Editing a nanobody against Bacillus subtilis MtrB

The target was MtrB, a transcription attenuation protein from Bacillus subtilis. The site considered here consisted mostly of beta strands, with a mixture of hydrophobic and polar side chains.

Target sequence: MNQKHSSDFVVIKAVEDGVNVIGLTRGTDTKFHHSEKLDKGEVIIAQFTEHTSAIKVRGEALIQTAYGEMKSEKK

Starting nanobody: QLQLVESGGGLVQAGGSMRLSCAASGTERIAFMGWHRQAPGKQRELVARIYNDFINYDDSVKGRFTISRDNTKNTVYLQMNSLKVEDTAVYYCAATVLVPNRPFGTARYWGQGTQVTVSS

Backbone model:
Amino acid sequence: MNQKHSSDFVVIKAVEDGVNVIGLTRGTDTKFHHSEKLDKGEVIIAQFTEHTSAIKVRGEALIQTAYGEMKSEKK
Amino acid sequence: QLQLVESGGGLVQAGGSMRLSCAASGTERIAFMGWHRQAPGKQRELVARIYNDFINYDDSVKGRFTISRDNTKNTVYLQMNSLKVEDTAVYYCAATVLVPNRPFGTARYWGQGTQVTVSS
Repeated sequence: MNQKHSSDFVVIKAVEDGVNVIGLTRGTDTKFHHSEKLDKGEVIIAQFTEHTSAIKVRGEALIQTAYGEMKSEKK
Repeated sequence: QLQLVESGGGLVQAGGSMRLSCAASGTERIAFMGWHRQAPGKQRELVARIYNDFINYDDSVKGRFTISRDNTKNTVYLQMNSLKVEDTAVYYCAATVLVPNRPFGTARYWGQGTQVTVSS
């Protein structure tokens, strides 16, 4: 089973208005990508790519990963 | 490119049941599949969507509608029970696909829509 297929994205559902999902590029210096804003009930798919090594979530959301569901903090 | 082929729909009496099906074909990497509906004079709204164990229902259909998916066929089903006149709408199959190398890049594909009419 290919690990990349099962762990290369997460699904994020906002539980409150104004949840921000931010893609970051990590390397010798951290580089910021643009963010996406979700209002309550909206769902976004966030992919890890060659240039996006971390996904940051600000605000309360449900996050489904390859090994389970987790919650992020309220803003 | 992705194509969505819907089947089902039609006229049914209140309290009745109906099953919608939608098969996706193409080379796209599909994440969510599901159903939206649009009643006359209203915006198109989510009914249900599914990805693995991540299932969402609109509150108005919880307990009455069941979404399921056969990933080997890329086919999504909507079992609609205890139908009400308020469920009358055009039902659209939807698929959310991943755009390669874009962390938030998704695209939405829609079927043609199928009319569901619930009579009293």

Residues were numbered sequentially along each chain, without an antibody numbering scheme. All structures and effects on binding were computed with a model, and none was measured. Each variant was compared with the working design, the best one so far.

1. P to L at position 103, in CDR3, made the nanobody far more likely to bind, by the model. The starting design had no reliable placement on the target. L103 now lay against target G23, H34, A46, T52 and I55, with a backbone-to-backbone hydrogen bond to target Q47. Leucine probably anchored the loop by covering this largely nonpolar patch. The edit was kept.

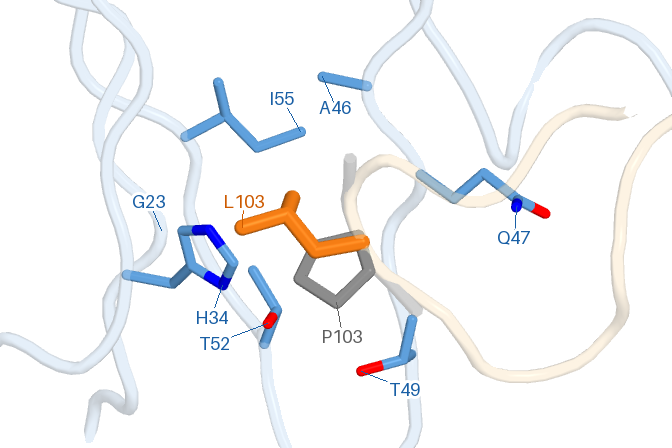
P to L at position 103, with the old side chain in gray, the new one in orange, and target residues including G23, H34 and I55 in blue. The close-ups each come from a single predicted structure, whose polar contacts are dashed; the discussion ignores those that don't recur across predictions.

2. L to P at position 98, in CDR3, was predicted to improve binding. Leucine had touched target F9, I45 and Q47, whereas proline touched only F9. Binder R29, A31 and Y51 gained contacts with target Q47, I45 and Q64, respectively, while binder L103 and G105 lost some. The rigid proline may have shaped CDR3 so that the other loops sat better. This variant became the working design.

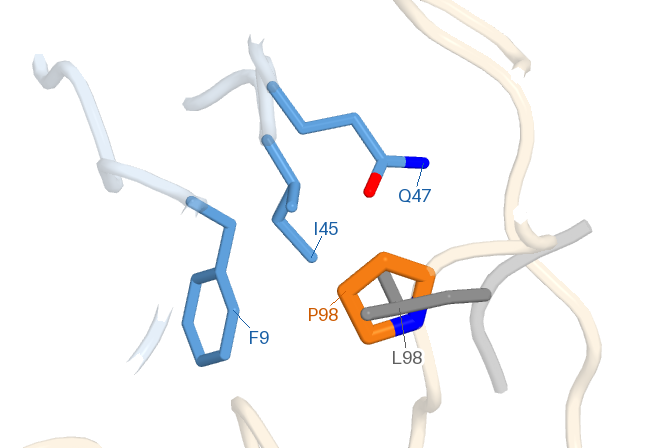
L to P at position 98, beside target F9, I45 and Q47.

3. L to I at position 103 was predicted to impair binding. Isoleucine retained target Q47 and I55 and added G23, L24 and T25. However, binder N101 lost its hydrogen bond to the target E50 backbone, and binder F104 left target S35. The new packing may have come at its neighbors' expense, and leucine stayed.

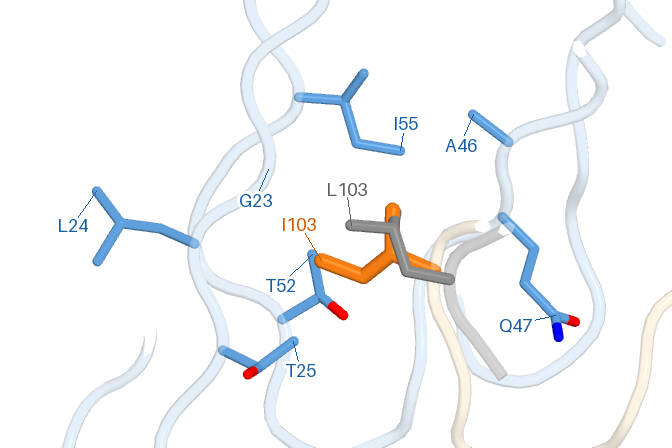
L to I at position 103, with target G23, L24, T25 and I55.

4. With F to I at position 104, in CDR3, the model found binding less likely. Phenylalanine had spanned target V21, S35, E36, I44 and A46, but isoleucine reached only the last three. A broad ring seemed better suited to this stretch of strands, and F104 was retained.

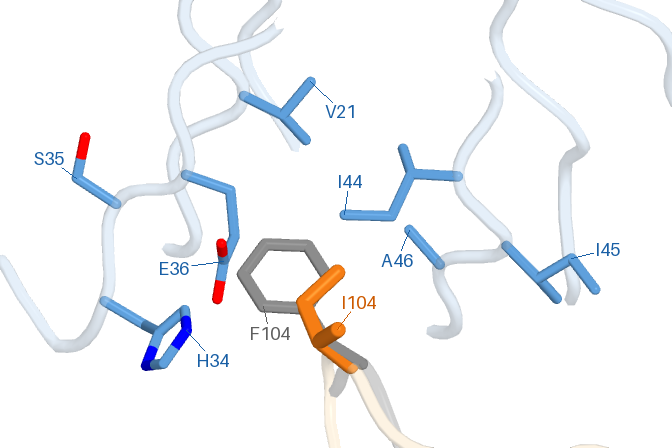
F to I at position 104, among target V21, S35, E36, I44 and A46.

5. P to M at position 98 was predicted to impair binding severely. Proline had rested on target F9, but with methionine the nanobody could no longer be placed with confidence. A change in loop shape was plausible, although leucine had supported a pose, so losing proline could not be the whole explanation. The edit was discarded.

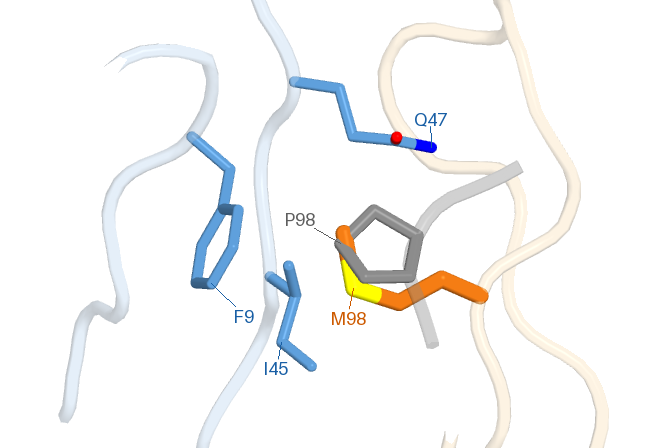
P to M at position 98, near target F9, I45 and Q47.

6. N to Y at position 101, in CDR3, lowered the modelled likelihood of binding. Asparagine's hydrogen bond to the target E50 backbone gave way to one between tyrosine and target K4. The short amide probably fitted better beside the target loop, and it was kept.

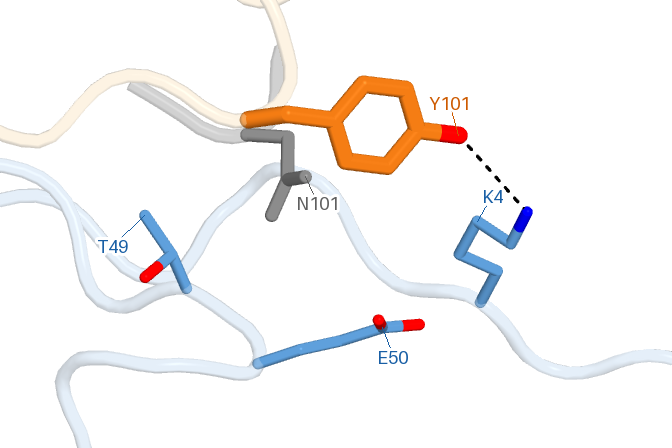
N to Y at position 101, with target K4, T49 and E50.

7. A to L at position 31, in CDR1, left the variant far less likely to bind, by the model. Both side chains touched target F9 and I45. With leucine, however, binder R29, Y51 and F54 lost contacts with target Q47, Q64 and K13, respectively, and R29 approached the like-charged target K4. The extra bulk apparently shifted the interface, and alanine stayed.

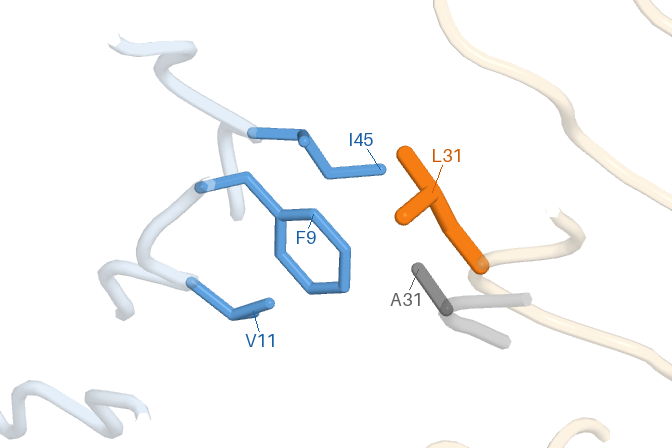
A to L at position 31, beside target F9, V11 and I45.

8. Reverting L to P at position 103 was predicted to impair binding. Proline preserved the backbone bond to target Q47 but exchanged target I55 for H34, T49 and T52, and binder N101 lost its bond to target E50. Unlike the starting design, this variant had a defined pose, presumably owing to binder P98. It was not carried forward.

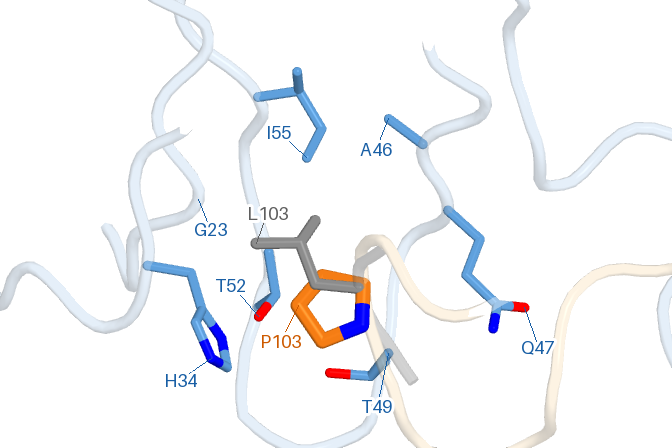
L to P at position 103, with target H34, T49, T52 and I55.

9. L to V at position 103 left predicted binding about the same. Valine touched target H34 and T52 instead of I55 and kept the backbone bond to Q47. Binder N101 again lost its bond to target E50, so that loss alone could not explain the isoleucine and proline results. The contacts did not show why valine was tolerated. The working design kept leucine.

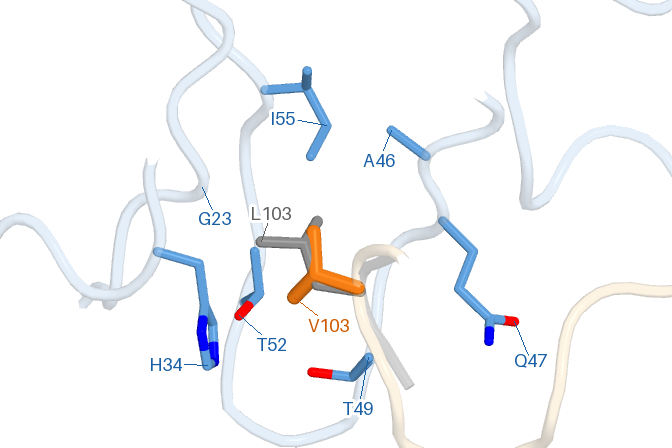
L to V at position 103, near target H34, Q47, T52 and I55.

10. F to V at position 32, P to Q at position 98 and L to Y at position 103 together made binding far less likely, by the model. Binder F32 had covered target V11 and V43, P98 had met target F9, and L103 had met target I55. No dependable pose remained, and no single edit could be blamed. All three were dropped.

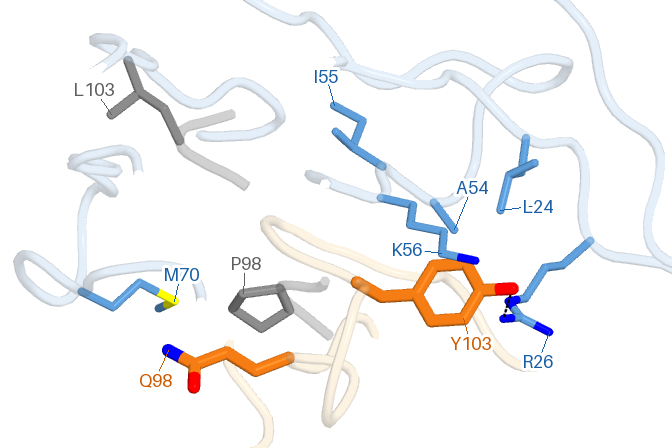
L to Y at position 103 and P to Q at position 98, with the old binder laid onto the new pose near target L24, R26, I55 and K56.

11. R to H at position 29, N to H at position 101 and L to N at position 103 were jointly predicted to impair binding. Position 29 traded a salt bridge with target D8 and a hydrogen bond to Q47 for contacts with target S7. Binder H101 only grazed the target, and N103 hydrogen-bonded to target H33 and T52 instead of covering I55. The new polar contacts apparently did not repay these losses, and the variant was set aside.

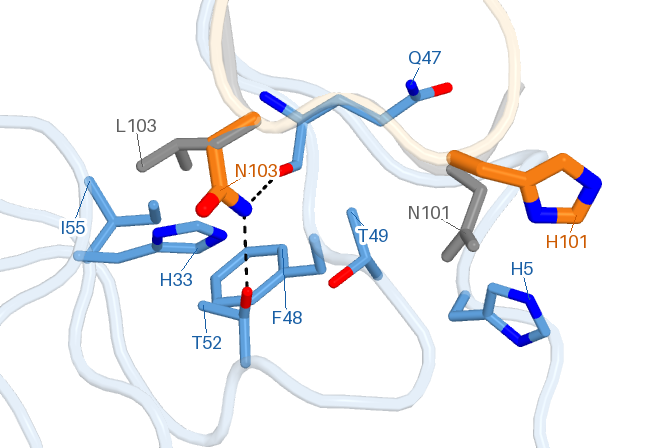
L to N at position 103 and N to H at position 101, with target H5, H33, Q47 and T52.

12. E to F at position 28, D to T at position 53 and A to L at position 107 made the nanobody slightly more likely to bind, by the model. Positions 28 and 107 had no consistent target contact before or after. In CDR2, aspartate had sat near the negatively charged target E69, whereas neutral threonine hydrogen-bonded to target Q64. Relief of repulsion was a plausible cause, though this variant did not isolate it. All three edits entered the working design.

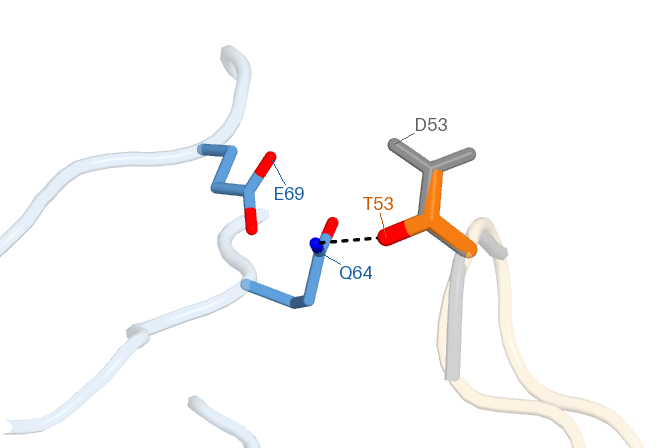
D to T at position 53, beside target Q64 and E69.

13. Combining T to S at position 53, R to E at position 102 and L to P at position 103 was predicted to impair binding. Serine kept the bond to target Q64, and glutamate kept the backbone bond to target Q47. Proline touched target T52 in place of G23, H34 and I55, while binder A31 lost target F9 and I45. Proline was a suspect, given variant 8, but the effects were not separable. None was kept.

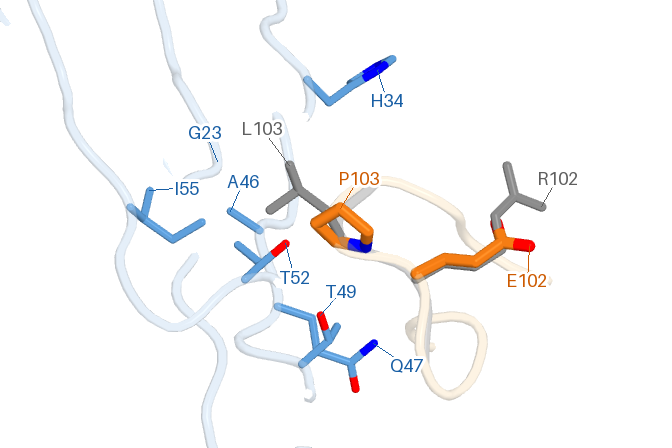
L to P at position 103 and R to E at position 102, with target G23, H34, Q47, T52 and I55.

14. F to L at position 32, in CDR1, sharply reduced the modelled likelihood of binding. Leucine touched target I45 but gave up V11 and V43. The aromatic ring probably supplied the reach to cover both valines, and it was retained.

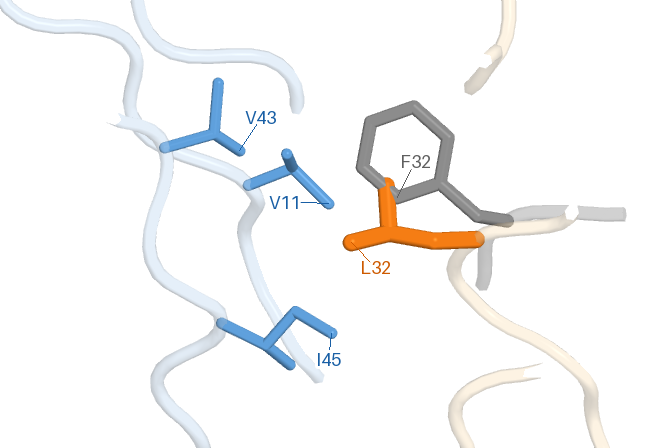
F to L at position 32, near target V11, V43 and I45.

15. T to W at position 106, in CDR3, was predicted to impair binding. Tryptophan, like threonine, packed only against target I45, while binder A31 lost I45 and binder L103 lost target H34. The large ring may have crowded the interface, and threonine stayed.

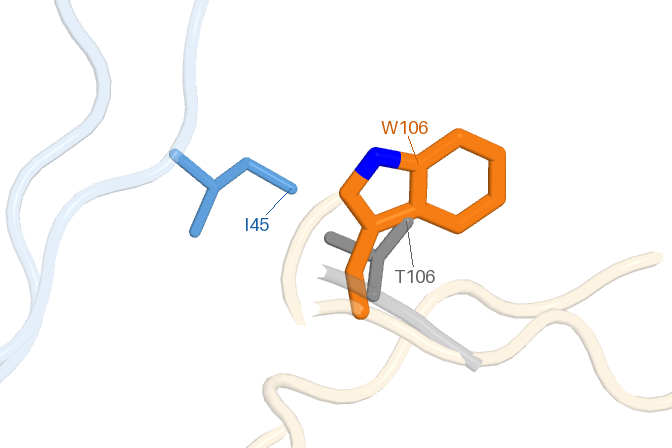
T to W at position 106, beside target I45.

16. L to P at position 103, now alone in the updated working design, made binding less likely, by the model. Proline kept target H34 and Q47 but exchanged G23 and I55 for T52, and binder F32 lost target V11. Since the backbone bond survived, altered packing or loop shape was the likelier cause. Leucine remained.

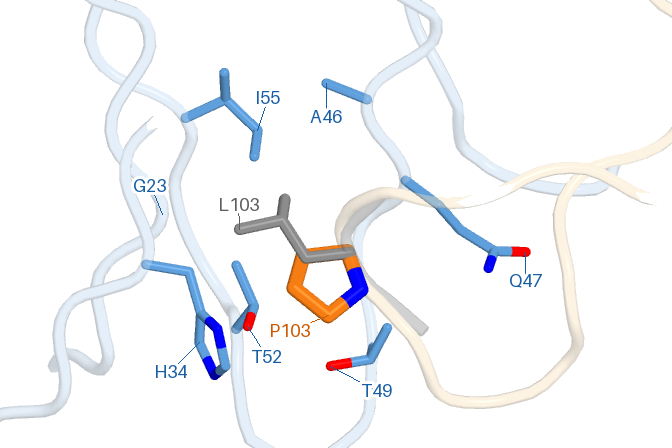
L to P at position 103, among target G23, H34, T52 and I55.

17. T to D at position 53 was predicted to impair binding slightly. Aspartate again lay near target E69, and both this position and binder N52 lost hydrogen bonds to target Q64. This single reversal supported a small benefit from threonine in variant 12, and threonine was kept.

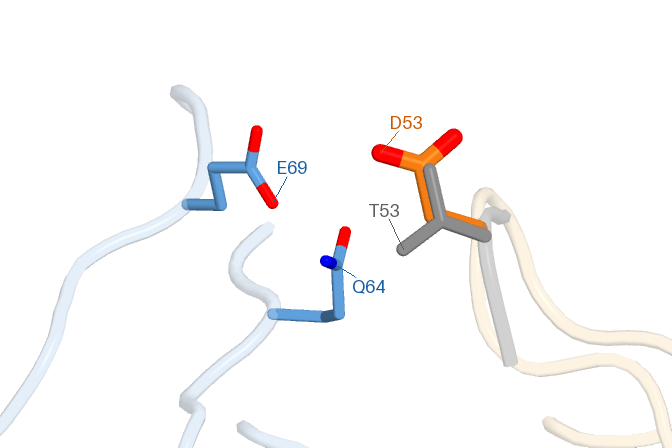
T to D at position 53, with target Q64 and E69.

The best design was variant 12, which differed from the start by F28, T53, P98, L103 and L107. By the model, it was far more likely to bind than the starting nanobody, although confidence in its interface was only moderate.

Final nanobody: QLQLVESGGGLVQAGGSMRLSCAASGTFRIAFMGWHRQAPGKQRELVARIYNTFINYDDSVKGRFTISRDNTKNTVYLQMNSLKVEDTAVYYCAATVPVPNRLFGTLRYWGQGTQVTVSS

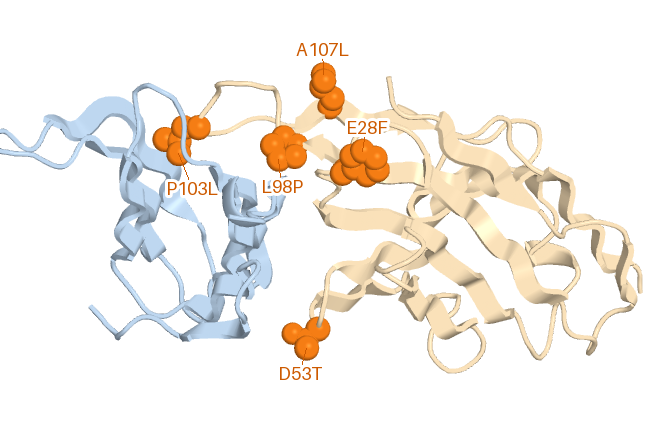
The final complex, with the target in pale blue, the binder in pale orange and side chains that differ from the start as orange spheres.

Against MtrB, the predictions favored a CDR3 that hydrogen-bonded through its backbone to target Q47, with proline at position 98, asparagine at 101, leucine or valine at 103 and phenylalanine spread across the strands at 104. In CDR1, they favored a small residue at 31 against target F9 and I45, and phenylalanine at 32 over target V11 and V43. In CDR2, they slightly favored a neutral hydrogen-bonding residue at 53. Binder R29 paired with target D8, and binder Y51 and F54 covered target V11 and Q64, though none of the three was tested alone. The predictions disfavored added bulk at binder positions 31, 101 and 106, smaller aliphatic replacements at 32 and 104, methionine at 98, proline or isoleucine at 103, and negative charge beside target E69.